The target is the trp operon repressor from Acinetobacter.

Target sequence: MDKTLAHDQLIARLCNIQDPKEMSWLLQQLLTQAEIEDVIDRVRIYTTLANTKSSQRDISKKLQVSITKVTRGAANLHNTEVNAYFSKHFELS

Starting nanobody, numbered sequentially along the chain: QVQLVESGGGLVQAGDSLRLSCAASGLTSSIWIMGWFRQAPGREREFVASILVSVNKTYGTDSVKGRFAISRDNAKNTMYLQMNSLKPEDTAVYYCAAALSTDTSPGYGYWGQGTQVTVSS

Folding the sequences together gives this model.
């Protein structure tokens, strides 16, 4: 199975999963626990940056994530499409 | 001990409505996801609808979208499935399922006994 086929089959499956329990399970099979935690932390960072005016230091302290991760997240959110996506689809509470 | 108890099944005519209920008791932690599954004779059990509790988002399989609606009463730990415009192919045993926030298993950890829904033409 080549990489293009594997990529396209993965995308097709992710688009057709209708039960969030199955989605969570599949991600747990594809990713290590450390990778899952990194993805969750990235979501927490992006959502906070897109929906508040907090400084990067305040975010690092509040979320208990490294300042390096927050700084990388802030750089990516300079892309206005990424910022808008997280502002629209994710909520802090 | 965690228990899920379905109710509201029965025999109805095509085009009728039914409302299924699932009451949860004995919870050891908060509910993460609740869902409805169904199994017709000779077929595999299939996903019908679910609710992801913390974000209050509902999901449903394509064959029931627009006809079935899932809802939850947070105060009573009770989930409902409103089934409208019922068709003979909706005939199945309907199962309530739940995953708690502490559940790390690959499937739903808790299941009800099932309630029969029969739709005659």
């Amino acid at each position: 199975m080549d990489k293009t086929l594997a990529h396209d089959q993965l995308i097709a499956r992710l688009c057709n999963i209708q039960d969030p329990k199955e989605m969570s399970w599949l991600l747990q099979q594809l990713l290590t626990q450390a990778e899952i935690e990194d993805v969750i932390d990235r979501v927490r960072i992006y959502t906070t940056l897109a929906n508040t005016k907090s400084s990067q230091r305040d975010i690092s302290k509040k979320l208990q994530v490294s300042i390096t991760k927050v700084t990388r997240g802030a750089a990516n959110l300079h892309n206005t499409e990424v910022n808008a996506y997280f502002s629209k689809h994710f909520e802090l509470s | 001990q965690v228990q899920l108890v379905e109710s509201g099944g029965g025999l109805v005519q095509a085009g009728d409505s039914l409302r299924l209920s699932c009451a949860a008791s004995g919870l050891t932690s908060s509910i993460w996801i609740m869902g409805w599954f169904r199994q017709a004779p000779g077929r595999e059990r299939e996903f019908v609808a679910s609710i992801l509790v913390s974000v209050n988002k509902t999901y449903g399989t394509d064959s029931v979208k627009g006809r079935f609606a899932i809802s939850r009463d947070n105060a009573k730990n009770t989930m409902y499935l409103q089934m409208n415009s019922l068709k003979p192919e909706d005939t199945a045993v309907y199962y309530c399922a739940a995953a708690l926030s502490t559940d790390t298993s690959p499937g739903y950890g808790y299941w009800g006994q099932g309630t029969q829904v029969t739709v005659s033409s």

All structures and binding changes here are computed predictions, not laboratory observations.

The first mutant changes the binder's tyrosine 59 to glycine, which decreases its predicted affinity. Tyr59, in CDR2, packs against target Pro20. Aromatic rings sit well against proline, and glycine offers no replacement surface, which probably explains why the mutant has no reliable binding pose.

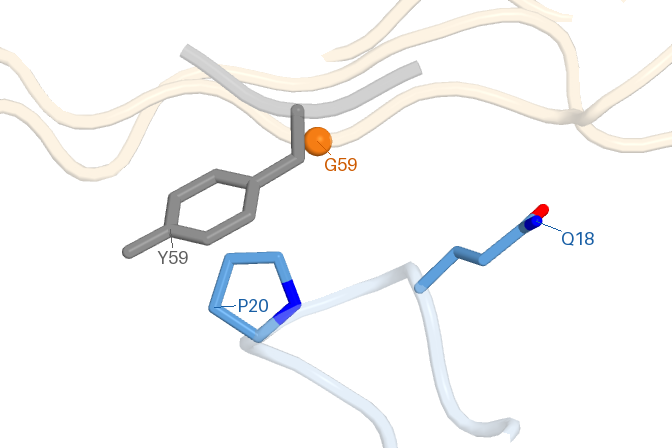
Tyrosine 59 to glycine near target Gln18 and Pro20, with the old side chain gray, the new one orange and target residues blue. Throughout, dashed lines are the polar contacts of just the one model drawn; only those that persist from model to model count as bonds in the text.

Next come leucine 52 to aspartate, threonine 104 to proline, serine 105 to aspartate and glycine 107 to threonine. Together they seem very unfavorable to predicted binding. The parent's Ser105 and Gly107 make backbone hydrogen bonds to target Lys21, while Leu52 and Thr104 only graze the target. No dependable pose remains, perhaps because CDR3 is distorted.

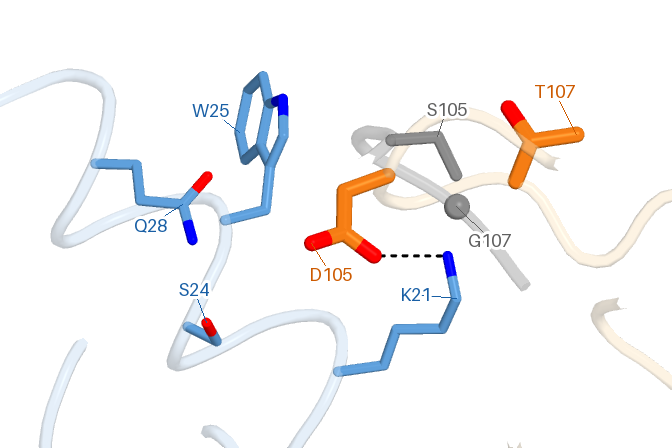
Serine 105 to aspartate and glycine 107 to threonine, with target Lys21, Ser24, Trp25 and Gln28.

For serine 50 to alanine, proline 106 to isoleucine, glycine 107 to threonine and tyrosine 108 to glutamine, computed binding heads sharply downward. In the parent's CDR3, Pro106 rests on target Trp25, and Tyr108 hydrogen-bonds to target Asp19 while packing against Asp19 and Lys21. Losing that ring could be costly, but there is no trustworthy pose to check.

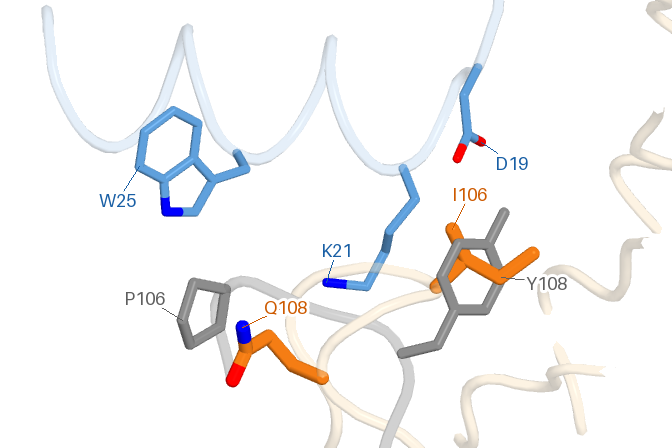
Tyrosine 108 to glutamine and proline 106 to isoleucine, overlaid on the parent's pose near target Asp19, Lys21 and Trp25.

With serine 50 to glutamate, the binder is expected to hold the target far less firmly. Ser50, in CDR2, just brushes target Asp19 and Pro20, yet this change alone leaves the pose uncertain. A longer, acidic side chain probably crowds the spot and repels Asp19.

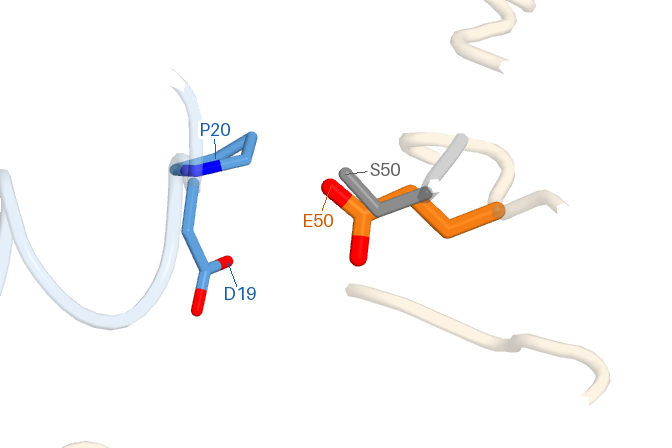
Serine 50 to glutamate beside target Asp19 and Pro20.

Changing isoleucine 33 to lysine, tyrosine 59 to leucine and proline 106 to glutamate is predicted to be strongly destabilizing for binding. The parent's Ile33, in CDR1, packs against target Pro20 and Lys21, so a lysine there may bring like charges together. The rings facing target Pro20 and Trp25 also go, and no convincing pose emerges.

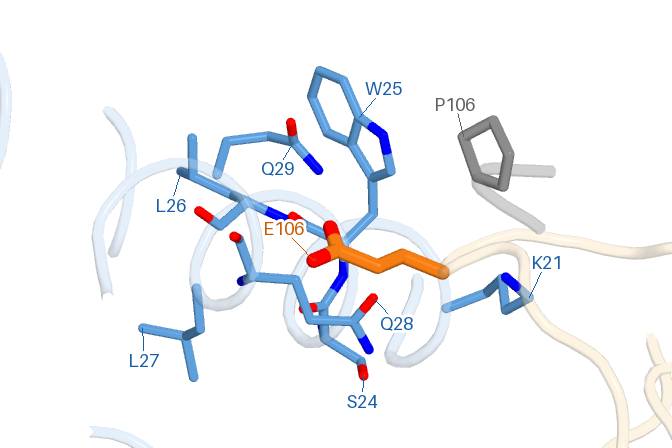
Proline 106 to glutamate, overlaid on the parent's pose near target Lys21, Ser24 and Trp25.

The tyrosine 108 to lysine change decreases modelled affinity. Lysine could in principle pair with target Asp19, but the mutant cannot be placed reliably. It lacks the flat face that Tyr108 lays against Asp19 and Lys21, and it may repel the latter.

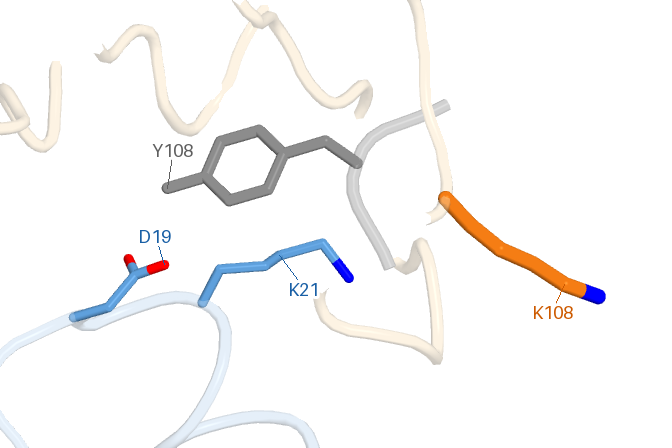
Tyrosine 108 to lysine, overlaid on the parent's pose beside target Asp19 and Lys21.

Serine 50 to alanine, tyrosine 59 to methionine, alanine 99 to arginine and tyrosine 108 to asparagine look highly unfavorable in the prediction. Both interface tyrosines disappear, and a bulky positive residue replaces Ala99, which sits against target Lys21 from CDR3. Any of these could explain the lack of a settled pose.

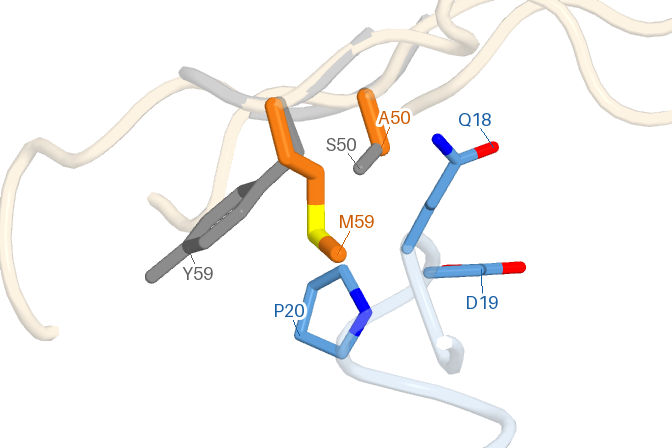
Tyrosine 59 to methionine and serine 50 to alanine, overlaid on the parent's pose near target Gln18, Asp19 and Pro20.

Leucine 52 to asparagine, alanine 99 to lysine and serine 105 to proline send predicted binding steeply downward, with no credible pose. Position 99 again points a positive charge toward target Lys21. Proline may also bend the backbone that Ser105 uses to hydrogen-bond to that lysine.

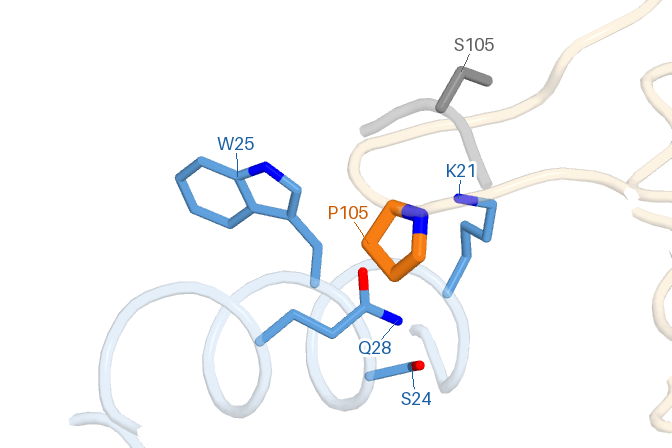
Serine 105 to proline, overlaid on the parent's pose near target Lys21, Ser24, Trp25 and Gln28.

With isoleucine 33 to leucine, leucine 52 to tyrosine and serine 105 to glutamate, the modelled grip is much looser. The parent's Ile33 and Leu52 both lie by target Pro20, where a differently branched chain and a large ring might fit poorly. The pose is too uncertain to tell.

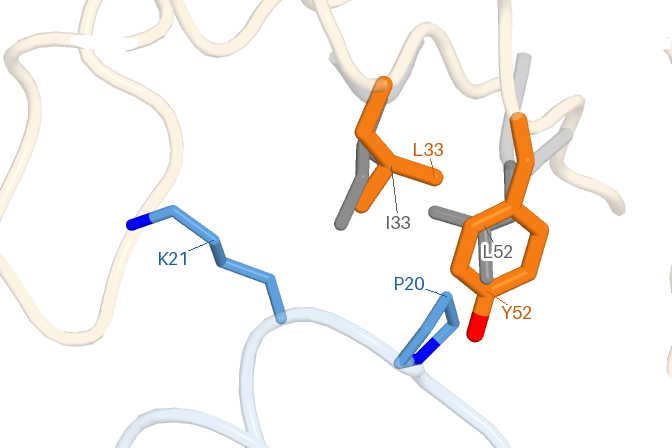
Isoleucine 33 to leucine and leucine 52 to tyrosine near target Pro20 and Lys21.

Proline 106 to tyrosine is computed to stabilize binding. Tyr106 keeps the contact with target Trp25, probably offering the indole a broader surface. The binder's Asp103 also gains a salt bridge to target Lys21, perhaps because the loop can adjust without its proline. This mutant becomes the parent.

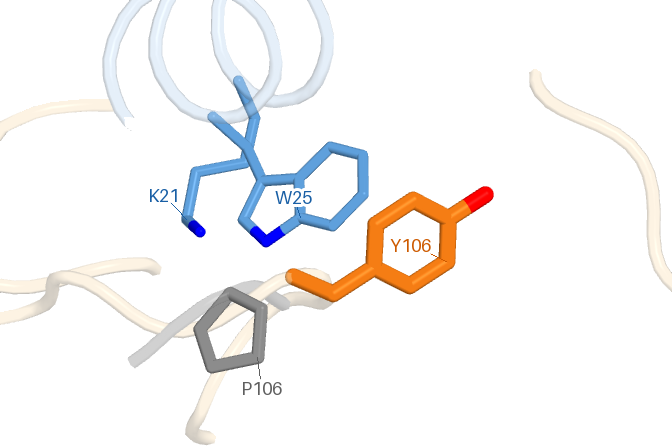
Proline 106 to tyrosine with target Lys21 and Trp25.

Changing tryptophan 32 to tyrosine, aspartate 103 to glycine, tyrosine 106 to isoleucine and tyrosine 108 to alanine greatly decreases predicted affinity. The parent's Trp32, in CDR1, covers target Lys21 and Ser24. Shrinking it while removing the salt bridge and two CDR3 rings probably strips too much from around Lys21 and Trp25, and no clear pose survives.

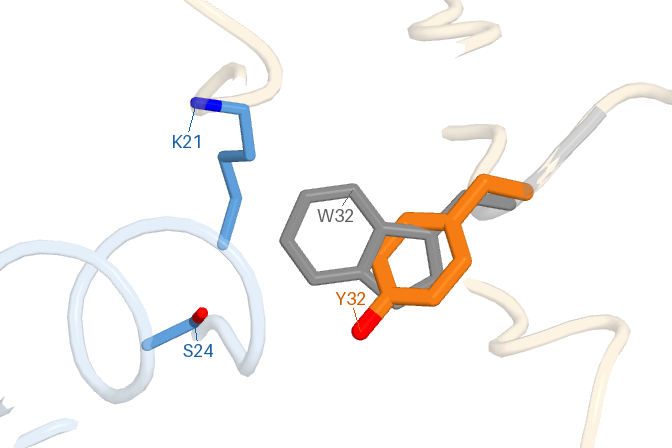
Tryptophan 32 to tyrosine, overlaid on the parent's pose beside target Lys21 and Ser24.

In the model, tryptophan 32 to tyrosine, leucine 52 to valine and glycine 107 to aspartate seem very unfavorable. Val52 picks up packing against target Pro20, but Tyr32 only skims the surface that tryptophan covers, and Asp107 loses the backbone hydrogen bond to target Lys21. The looser hold on that lysine may outweigh the new contact.

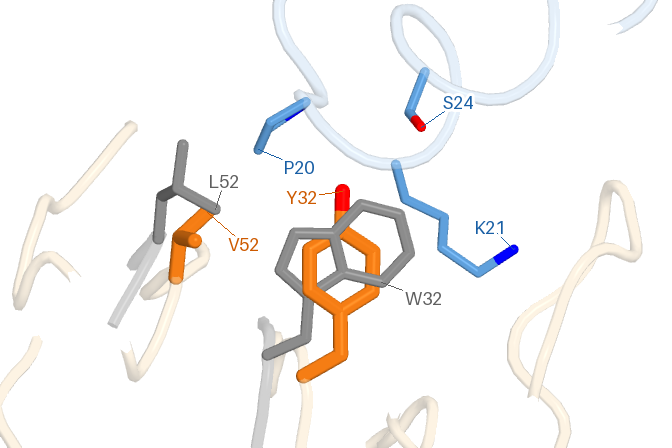
Tryptophan 32 to tyrosine and leucine 52 to valine, with target Pro20, Lys21 and Ser24.

For isoleucine 33 to valine, serine 50 to threonine, tyrosine 106 to leucine and glycine 107 to serine, the predicted direction is downward. Val33 no longer reaches target Pro20, and Trp32 loses target Ser24. However, Thr50 and Leu52 now pack against Pro20, Thr104 meets target Gln28, Leu106 contacts target Glu22 and Trp25, and Ser107 keeps the backbone hydrogen bond. These mixed shifts give no clear explanation.

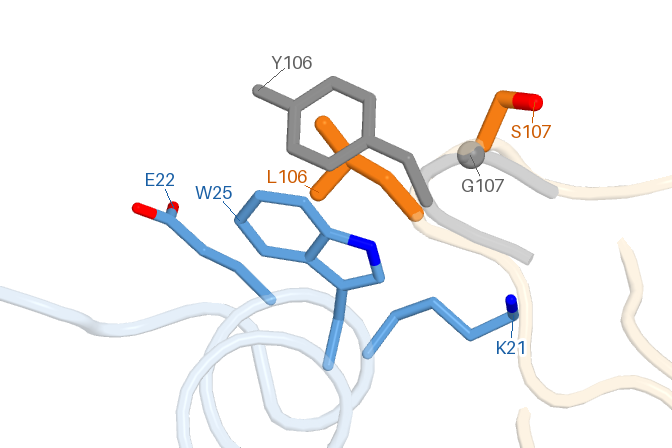
Tyrosine 106 to leucine and glycine 107 to serine, with target Lys21, Glu22 and Trp25.

With leucine 52 to tyrosine, aspartate 103 to leucine, tyrosine 106 to phenylalanine and tyrosine 108 to aspartate, the binder is predicted to hold on far less firmly. It has no reliable pose. Leu103 cannot form the salt bridge to target Lys21, and Asp108 swaps a hydrogen-bond donor for a charge likely to repel target Asp19.

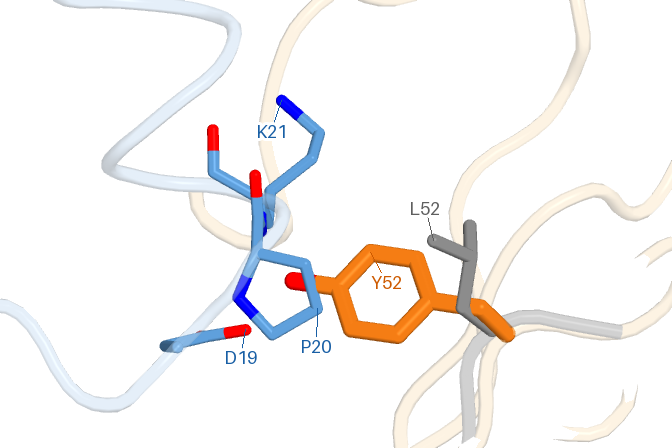
Leucine 52 to tyrosine, overlaid on the parent's pose near target Asp19, Pro20 and Lys21.

Alanine 99 to aspartate, serine 105 to arginine and glycine 107 to glutamate together stabilize the modelled complex. Asp99 forms a salt bridge to target Lys21, and Arg105 retains the backbone hydrogen bond to it, although Glu107 loses its own. Ser50 gains a hydrogen bond to target Asp19, while Asp103 and Thr104 gain backbone hydrogen bonds to target Gln28 and Trp25, respectively. The new charge pair is a plausible contributor, but it is not tested alone. All three changes carry forward.

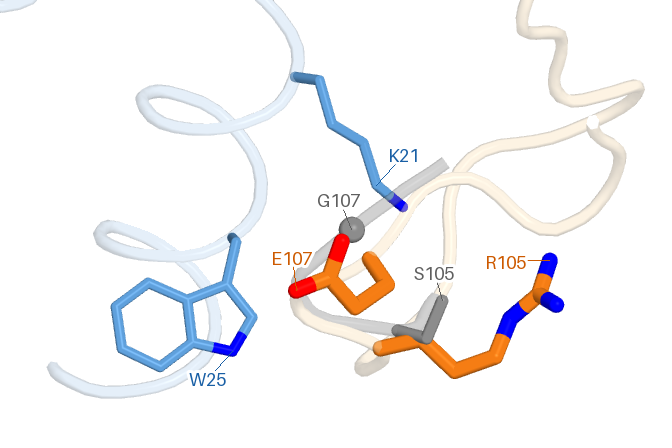
Serine 105 to arginine and glycine 107 to glutamate, with target Lys21 and Trp25.

Changing serine 54 to arginine, asparagine 56 to aspartate, serine 101 to arginine and aspartate 103 to asparagine increases predicted affinity. The first three positions make no lasting target contact before or after. Asn103 gives up the salt bridge to target Lys21 and the hydrogen bond to Gln28, and Thr104 loses its bond to target Trp25, while Asp99 adds packing against Lys21. The contacts do not really explain the gain. This mutant is the new parent.

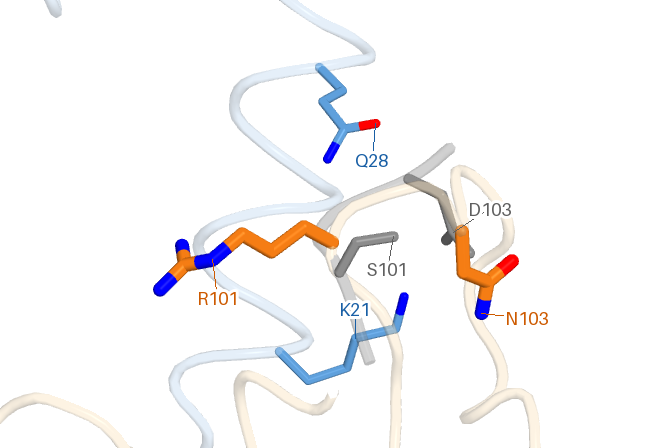
Aspartate 103 to asparagine and serine 101 to arginine, with target Lys21 and Gln28.

Threonine 104 to glutamine, arginine 105 to glutamine, tyrosine 106 to arginine and tyrosine 108 to glutamate appear highly unfavorable to computed binding. The binder shifts position. Residues 105 and 108 let go of the target, Arg106 grazes Gln28 instead of packing against Glu22 and Trp25, and Gln104 brushes target Gln33. Trp32 and Ser50 also lose their grip on target Lys21 and Asp19, suggesting that CDR3 helps seat the other loops.

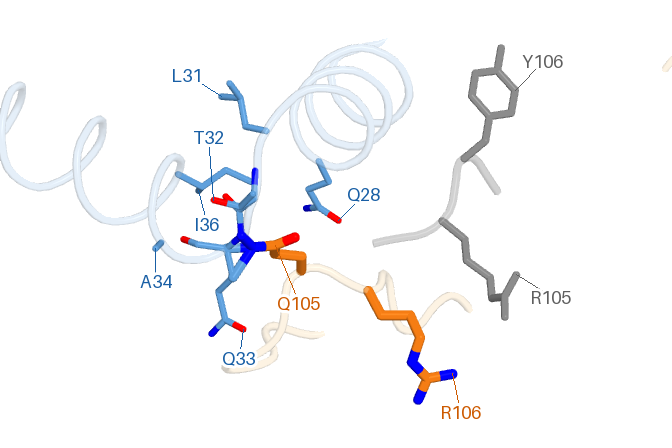
Arginine 105 to glutamine and tyrosine 106 to arginine near target Gln28, Thr32 and Gln33, with the parent overlaid on the mutant's pose.

Tyrosine 108 to histidine sends predicted binding sharply downward. His108 makes no lasting contact, and the Ser50, Arg105 and Tyr106 interactions with target Asp19, Lys21 and Trp25 vanish too, while Thr104 meets target Ile40. Histidine is aromatic and can hydrogen-bond, but probably lacks the reach to both bond to Asp19 and pack against Lys21.

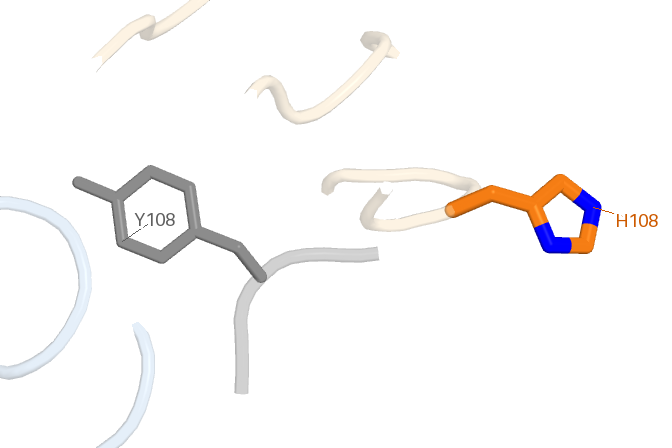
Tyrosine 108 to histidine, with the parent overlaid on the mutant's pose and no target residue near enough to draw.

The best design carries Arg54, Asp56, Asp99, Arg101, Asn103, Arg105, Tyr106 and Glu107. It is predicted to bind far better than the starting nanobody, with a confidently modelled interface.

Final sequence: QVQLVESGGGLVQAGDSLRLSCAASGLTSSIWIMGWFRQAPGREREFVASILVRVDKTYGTDSVKGRFAISRDNAKNTMYLQMNSLKPEDTAVYYCAADLRTNTRYEYGYWGQGTQVTVSS

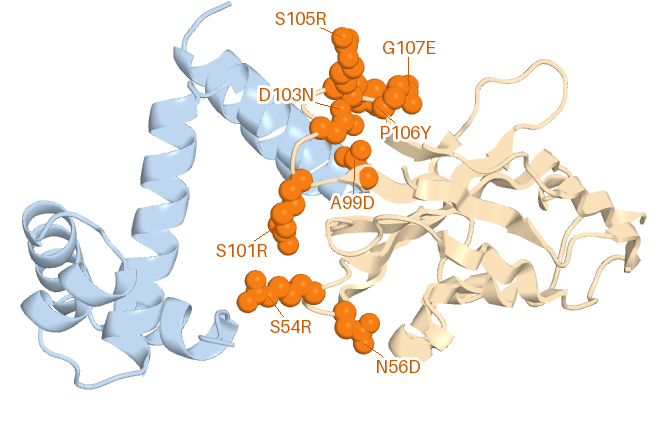
The final complex, with the target pale blue, the binder pale orange and side chains that differ from the start as orange spheres.

The predictions favor a binder that surrounds target Lys21, near the start of a helix, and grips the preceding Gln18 and Asp19 loop. Binder Trp32, Ile33 and Tyr108 pack against the lysine, Asp99 pairs with its charge, and the backbone at 105 hydrogen-bonds to it. Target Asp19 suits the hydroxyls of Tyr108 and Ser50, while Pro20 takes nonpolar packing from Ile33, Leu52 and Tyr59. Target Trp25 favors tyrosine over proline at 106. Framework residues Phe47, Thr61 and Asp62 engage target Gln18, though they are never varied.

The clearest things to avoid, each predicted to weaken binding alone, are glycine at 59, glutamate at 50, and lysine or histidine at 108. Positive charges at 33 or 99 and a smaller ring at 32 also look unfavorable, but that evidence comes only from mutants with several changes.